# Fitting a helical minibinder to RsfS

A tryptophan on a helix of RsfS, the ribosomal silencing factor from Chlorobiaceae, was the landmark of this site. Around it lay aromatic and aliphatic side chains, a stretch of beta sheet and several acidic residues.

Target sequence: MKSEHESNEAMVQEIEESELLAQRIAELALEKKCEVVKILDVRGLTSITDFFVIATADSERKAKASADHILDELRTEEGERPLHVEGLDSQHWILLDYVDVVVHLFLPDERRFYDLESLWSDAPTTLVG

Starting 79-residue binder: MSEEEELIELAERAVEALEKALDQPDRLMAVYLYIYGAYLVAEEFADENPEIFEELRERAERIGEKYREARRRARRRRR

Folding the sequences together gives this model.
Amino acid sequence: MKSEHESNEAMVQEIEESELLAQRIAELALEKKCEVVKILDVRGLTSITDFFVIATADSERKAKASADHILDELRTEEGERPLHVEGLDSQHWILLDYVDVVVHLFLPDERRFYDLESLWSDAPTTLVG
Amino acid sequence: MSEEEELIELAERAVEALEKALDQPDRLMAVYLYIYGAYLVAEEFADENPEIFEELRERAERIGEKYREARRRARRRRR
Repeated sequence: MKSEHESNEAMVQEIEESELLAQRIAELALEKKCEVVKILDVRGLTSITDFFVIATADSERKAKASADHILDELRTEEGERPLHVEGLDSQHWILLDYVDVVVHLFLPDERRFYDLESLWSDAPTTLVG
Repeated sequence: MSEEEELIELAERAVEALEKALDQPDRLMAVYLYIYGAYLVAEEFADENPEIFEELRERAERIGEKYREARRRARRRRR
């Protein structure tokens, strides 16, 4: 819909491209069987990005495969390329920086140790799967 | 040094690290996110000097906006 007269009564809000991107990334992580996939809305907490997507992969191989899946599908579907990728060598905490969304893929022990969810506990959080 | 003074020093170092990240917009992301999250936790416990932490937060937000714009620009030029 191109109309700008849409009222807030209809609960229609313009969904930012970053929120749609975060949702798509969470779906891609679930396709690779990542677990406890959450979206943290950090827009009220920091200006460096809009969303974190945090997911658990139960092995290094799954973490790498999940990262590759996200990278490949976003490039093909959206023309989206990350600014940079961190952690591919250890595969215990992989970070994909799409600027407006930052993806965190953790093995279970690292997710518990770094506990980003507690550090960012004021962020509205959506459990996607 | 009191616990609050340690938290203020940590917050100041996090802001400094963020300022340095402007020179290398494709580096230090995981470290920055961890340090900035730790700063937000410290702000929750800084009851005695809320104005100092608010000022540091506002500085970090302004620098964060510049860092985000630098990242957007770098991404458009990445090959």

All structures here were predicted, and every binding outcome was scored from those models rather than measured.

At the start, the binder's helix 2 ran from target E86 and W93 across to L119 and W120, while helix 3 offered arginines to the target's aspartates. Each mutant was compared with the template, meaning the best design up to that point. Mutations always refer to the binder.

## Helix 3 and its neighbours

The first mutant was R27P+M29Y+R71K. R27 grazed target E86, and M29 made a backbone hydrogen bond to E86 and rested on L95. R71 salt-bridged target D97 and hydrogen-bonded to the backbone of I48 and V99. What this did to predicted binding was reduce it. No reliable pose emerged, so loop stiffening, extra bulk and the loss of arginine's bonding geometry all remained suspects.

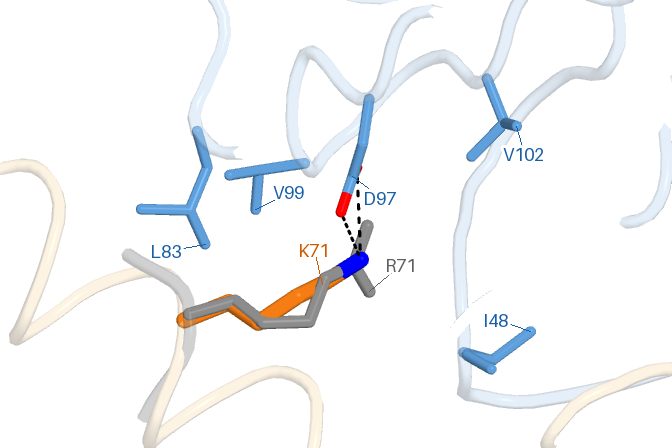
R71K near target I48, D97 and V99, with the old side chain gray, the new one orange and target residues blue. The close-ups each come from a single predicted structure, whose polar contacts are dashed; some don't hold up in repeat predictions, and the text doesn't count them.

E65M+R78G changed residues that hydrogen-bonded to target S47 and L83, respectively, with R78 also near the like-charged target R81. The computed binding call was a loss. The model could not place the binder with confidence; glycine may have loosened the helix end.

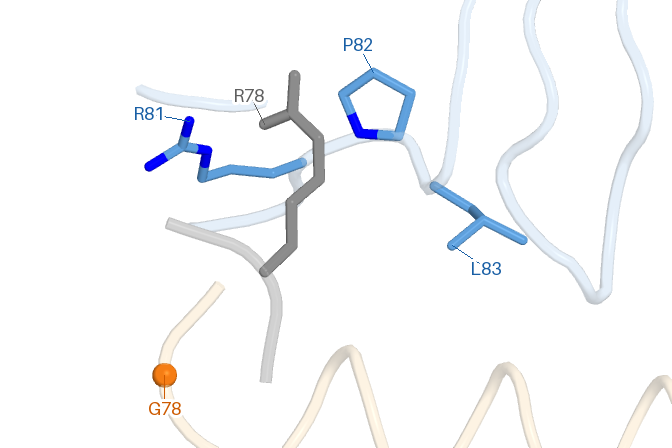
R78G beside target R81, P82 and L83, with the mutant laid onto the template's pose.

In G37M+E61T, G37 had just brushed target L119 and W120, and E61 had a backbone hydrogen bond to S47. Once these went in, the design became a weaker predicted binder, again without a dependable pose. Methionine may have needed more room than the glycine left.

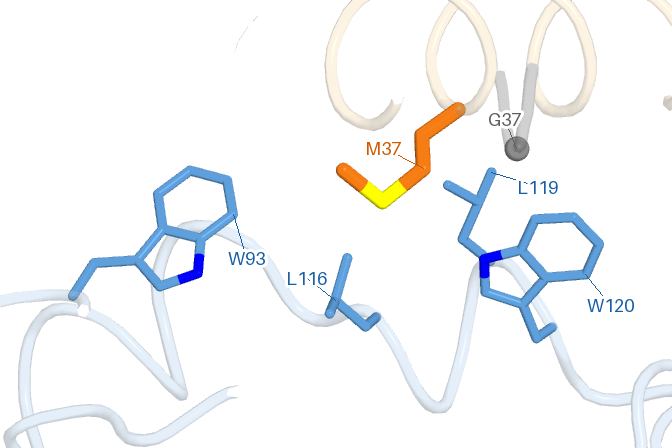
G37M among target W93, L116, L119 and W120.

## Helix 2 across the hydrophobic patch

Y32A+Y34L+E44K replaced Y32, which lay against target I48, Y34, against Y114 and L119, and E44, which had no lasting partner. The direction of predicted binding was upward, and this became the template. A32 lost contact, L34 settled against target W93 and Y114, and K44 salt-bridged D122. Helix 1 also engaged, with binder R13, A17 and K20 meeting target D115, Y114 and F113, respectively. Smaller side chains may have allowed closer seating, and lysine suited the acidic edge, but no mutation was isolated.

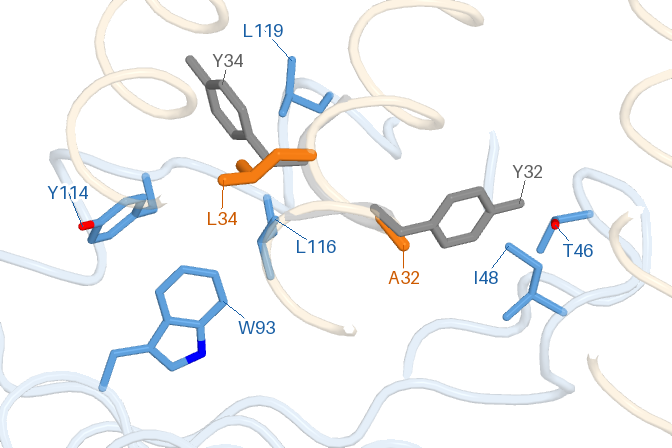
Y34L and Y32A with target I48, W93, Y114 and L119.

R13N+A30L altered the new salt bridge to target D115, along with A30, which touched W93 and had a backbone hydrogen bond to E86. The pair sharply reduced predicted affinity. The pose was uncertain, though asparagine could not have supplied the charge, and leucine plausibly crowded position 30.

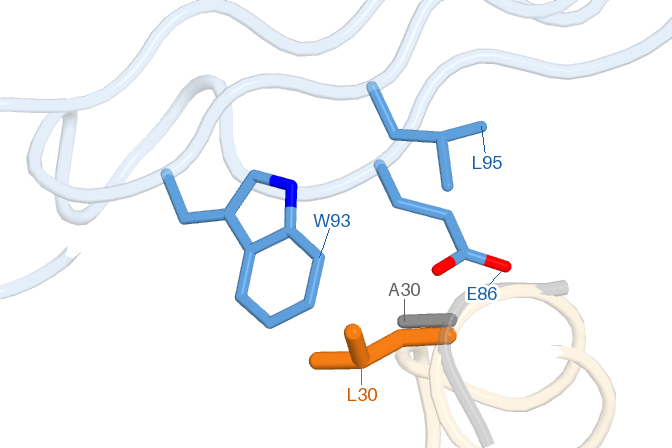
A30L beside target E86, W93 and L95.

Consider L34V+G64S, where L34 sat against target W93 and Y114, and G64 skimmed S47 and I48. It worsened modelled binding. S64 reached target I48, but V34 kept only W93, suggesting that valine was too short to span both rings.

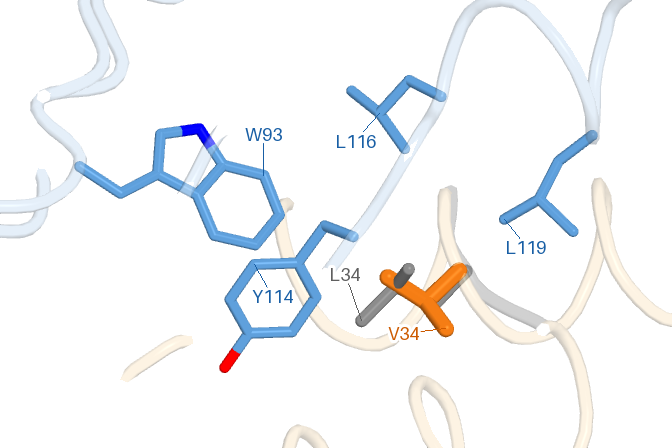
L34V among target W93, Y114, L116 and L119.

L28S+Y36I changed L28, with its backbone hydrogen bond to target E86, and Y36, now between I48 and W120. Its effect on predicted binding was to improve it, and both mutations were kept. Both positions retained their partners, while binder R75 lost its links to target E80 and Y98. The contacts did not explain the gain, though isoleucine may have fitted more snugly.

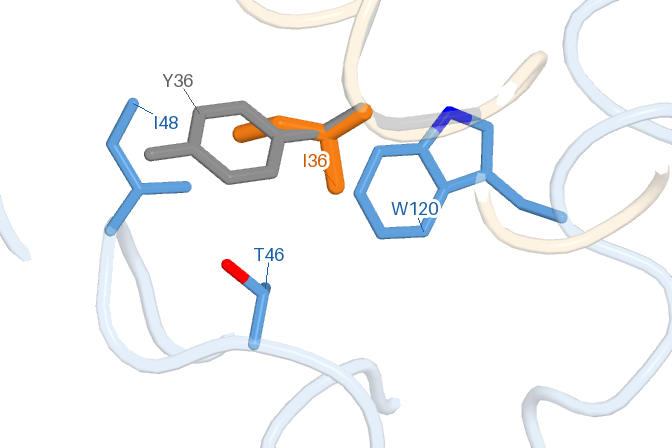
Y36I near target T46, I48 and W120.

M29Q+L40R replaced two hydrophobic residues: M29 lay on target I48 and L95, and L40 on L45 and W120. The predicted call was a loss. Q29 hydrogen-bonded to target H84 but left I48, and R40 bonded to D122 and the L119 backbone. Meanwhile binder L33 lost target W120, and K44 lost a hydrogen bond to S121. The new polar bonds apparently did not repay the disturbed packing.

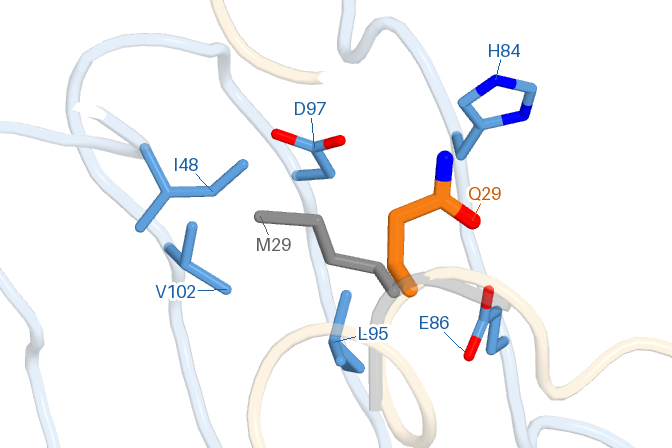
M29Q among target I48, H84, E86 and L95.

In A21V+I36K, A21 had hardly reached target Y114, and I36 lay against I48 and W120. With both introduced, the binder was predicted to be neither tighter nor weaker, so the template stayed. V21 met target Y114 as binder Q24 lost its hydrogen bond there, and K36 traded I48 for T46. Lysine's hydrocarbon stem still touched W120, which may explain the tolerance.

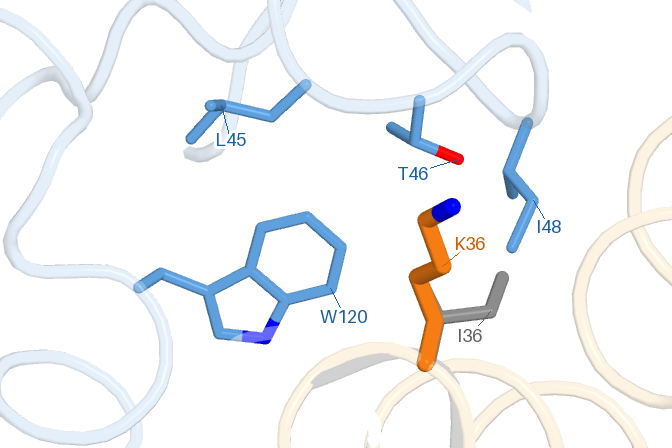
I36K beside target L45, T46, I48 and W120.

M29L+A30S+L34F changed the cluster covering target I48, E86, W93, L95 and Y114. Computed binding moved downward. S30 added a hydrogen bond to target E86, but L29 exchanged I48 for D97, and F34 left W93 for L116 and L119. The lost contacts perhaps mattered more than their replacements.

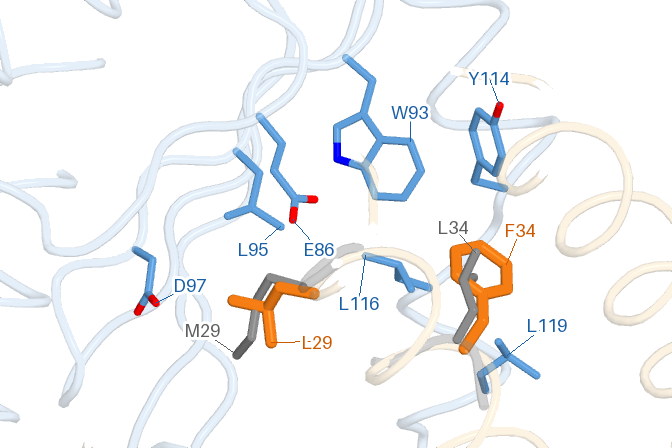
M29L and L34F with target W93, L95, D97, Y114, L116 and L119.

S28H+G37M+L40V altered S28, backbone-bonded to target E86, G37, close to L119 and W120, and L40, on L45 and W120. The substitutions greatly reduced predicted affinity and left no trustworthy pose. G37M had now appeared in two such mutants, which was consistent with crowding but did not prove it.

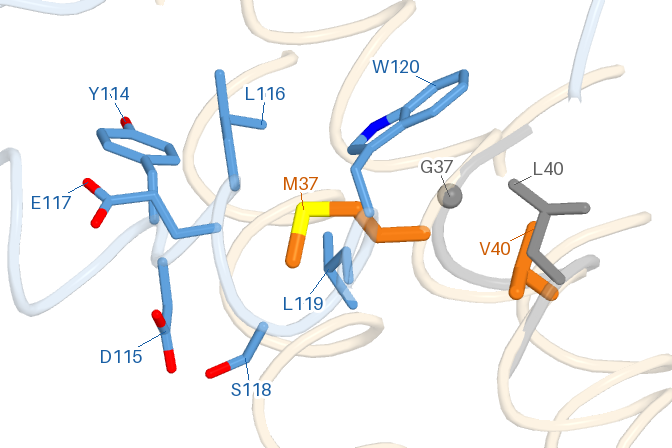
L40V and G37M near target L116, L119 and W120, with the mutant laid onto the template's pose.

## The rim of the interface

Take E16M+R68S: E16 only grazed target F113, and R68 by now had no stable partner. Modelled binding improved, and the mutant became the template. Neither new residue gained a contact, so the cause was unclear. Removing a glutamate near an acidic target may have helped.

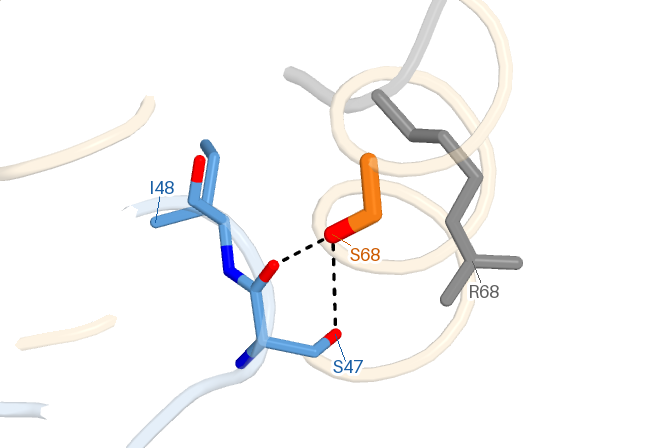
R68S near target S47 and I48, with the old binder laid onto the new pose.

M16W+A38F enlarged two residues that lightly brushed target F113 and L119, respectively. What it did to predicted binding was improve it, and both were carried forward. W16 still only grazed F113, and F38 had no steady partner. Binder K20 lost target Y114, and R71 lost its bonds to I48 and D97. Any benefit may have come through the binder's own packing, since the contacts did not account for it.

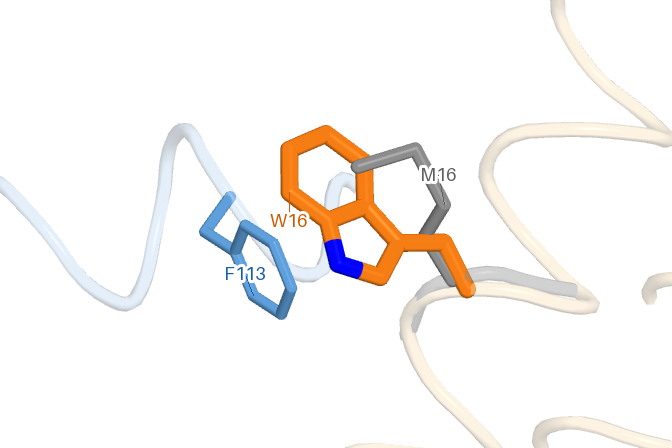
M16W beside target F113.

## The strand edge and the supporting helices

A30E+G64A+S68R changed A30, still against target E86 and W93, and two residues without firm contacts. The computed call was a large loss. E30 pressed against target E86, W93 and L95, putting like charges together. R68 salt-bridged target D50 and D100, and A64 met S47 and I48, but the pose shifted and helix 1 lost D115, S118 and L119. Repulsion and crowding at position 30 were plausible causes.

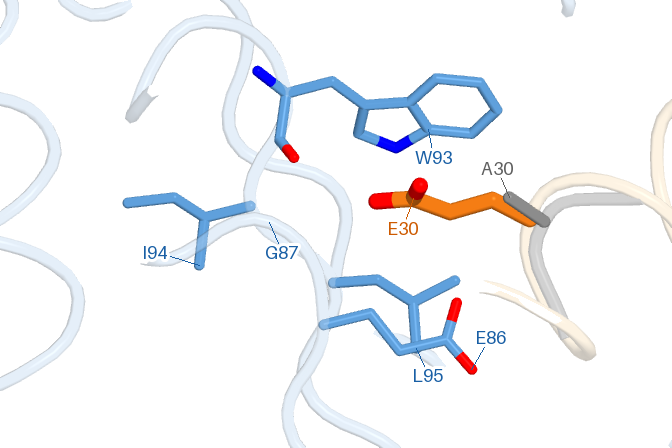
A30E beside target E86, G87, W93 and L95.

A30E+F38A combined the same change next to target E86 with a reversion of F38, which had no regular target contact. The result was a much weaker predicted binder. A38 skimmed target L119, E30 again faced E86, and the pose moved. Binder R71 regained target D97, but R27 lost W93 and S28 lost E86, as though the glutamate had pushed that end away.

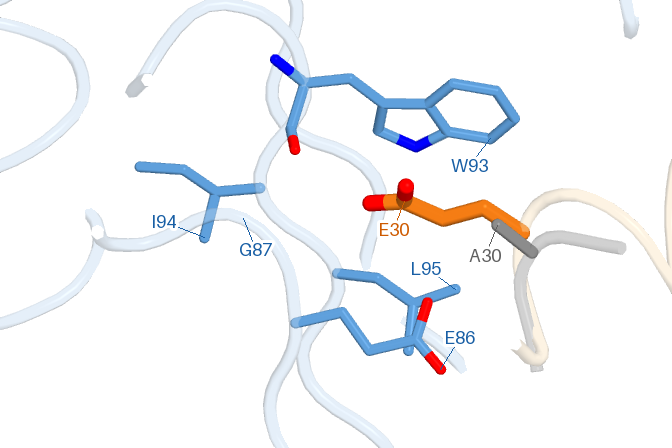
A30E with target E86, W93, I94 and L95.

L33T+R57F+S68R replaced L33, which lay on target F52 and W120 and had a backbone hydrogen bond to W120, plus two residues out of contact. Predicted binding went downward. T33 kept those partners and added L116, while F57 and R68 found none. The contacts gave no clear reason, though a polar, beta-branched threonine may have suited this greasy spot less well.

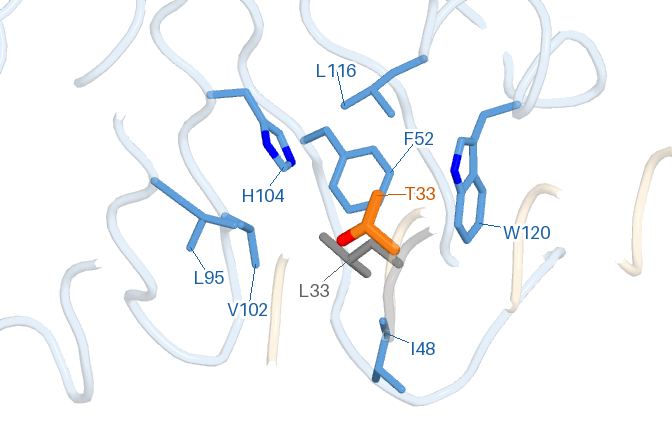
L33T among target F52, L95, L116 and W120.

A30E+S68R changed the alanine at target E86 and W93 and the unengaged serine, leaving G64 alone. It strongly reduced predicted affinity, and no convincing pose was found. G64A was therefore not needed for a large drop.

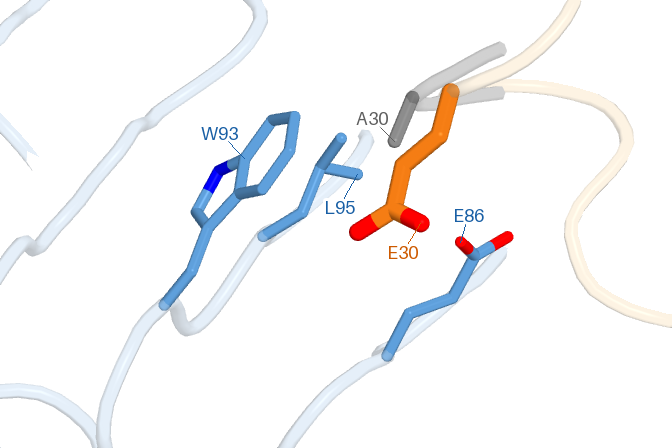
A30E near target E86, W93 and L95.

Then there was A30E+G64A, pairing that same alanine with a glycine that lacked a steady partner. It badly worsened modelled binding. A64 stayed out of contact, E30 again crowded target E86, and binder R27 lost its packing on W93 while bonding to S90. A30E was never tested alone, but every mutant carrying it fell steeply, making it the likeliest cause.

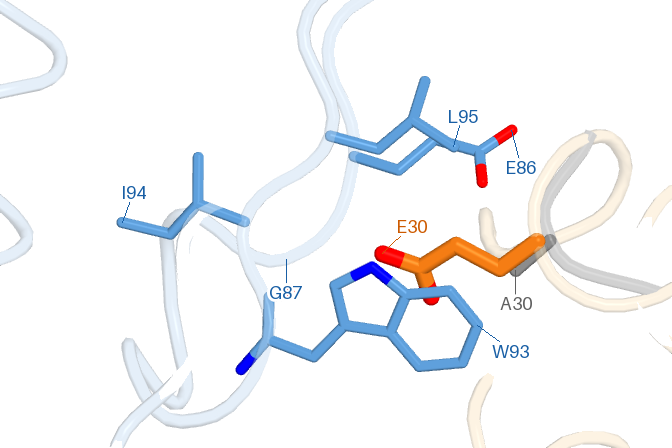
A30E against target E86, G87, W93 and L95.

## What the predictions favor

The best design was the template produced by M16W+A38F. It carried E16W+L28S+Y32A+Y34L+Y36I+A38F+E44K+R68S relative to the start, had a confident modelled interface and was predicted to bind far better.

Final sequence: MSEEEELIELAERAVWALEKALDQPDRSMAVALLIIGFYLVAEKFADENPEIFEELRERAERIGEKYSEARRRARRRRR

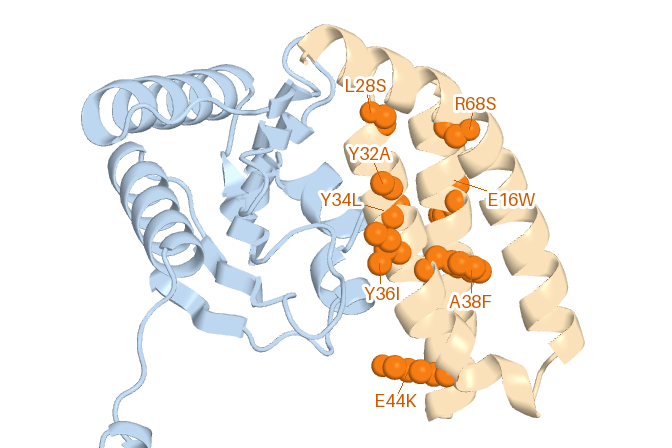
The final complex, with the target pale blue, the binder pale orange and side chains differing from the start as orange spheres.

The predictions favored an interface carried by helix 2, with medium-sized hydrophobic side chains. Binder M29 covered target I48 and L95, L33 covered F52 and W120, L34 spanned W93 and Y114, and L40 met L45 and W120. Position 36 took isoleucine, and lysine seemed tolerated. Binder residues 28 to 30 made backbone hydrogen bonds to target E86.

At the edges, the models favored positive charges, with binder R13 opposite target D115 and K44 opposite D122. Binder L10, A14 and V41 lay on target L119, A17 on Y114 and K20 on F113. Helix 3's original salt bridges appeared dispensable.

Since the mutations came in groups, these preferences remained inferences. The predictions argued against bulk at G37, against trading hydrophobic packing for polar bonds, and above all against replacing A30 with a large or acidic residue beside target E86.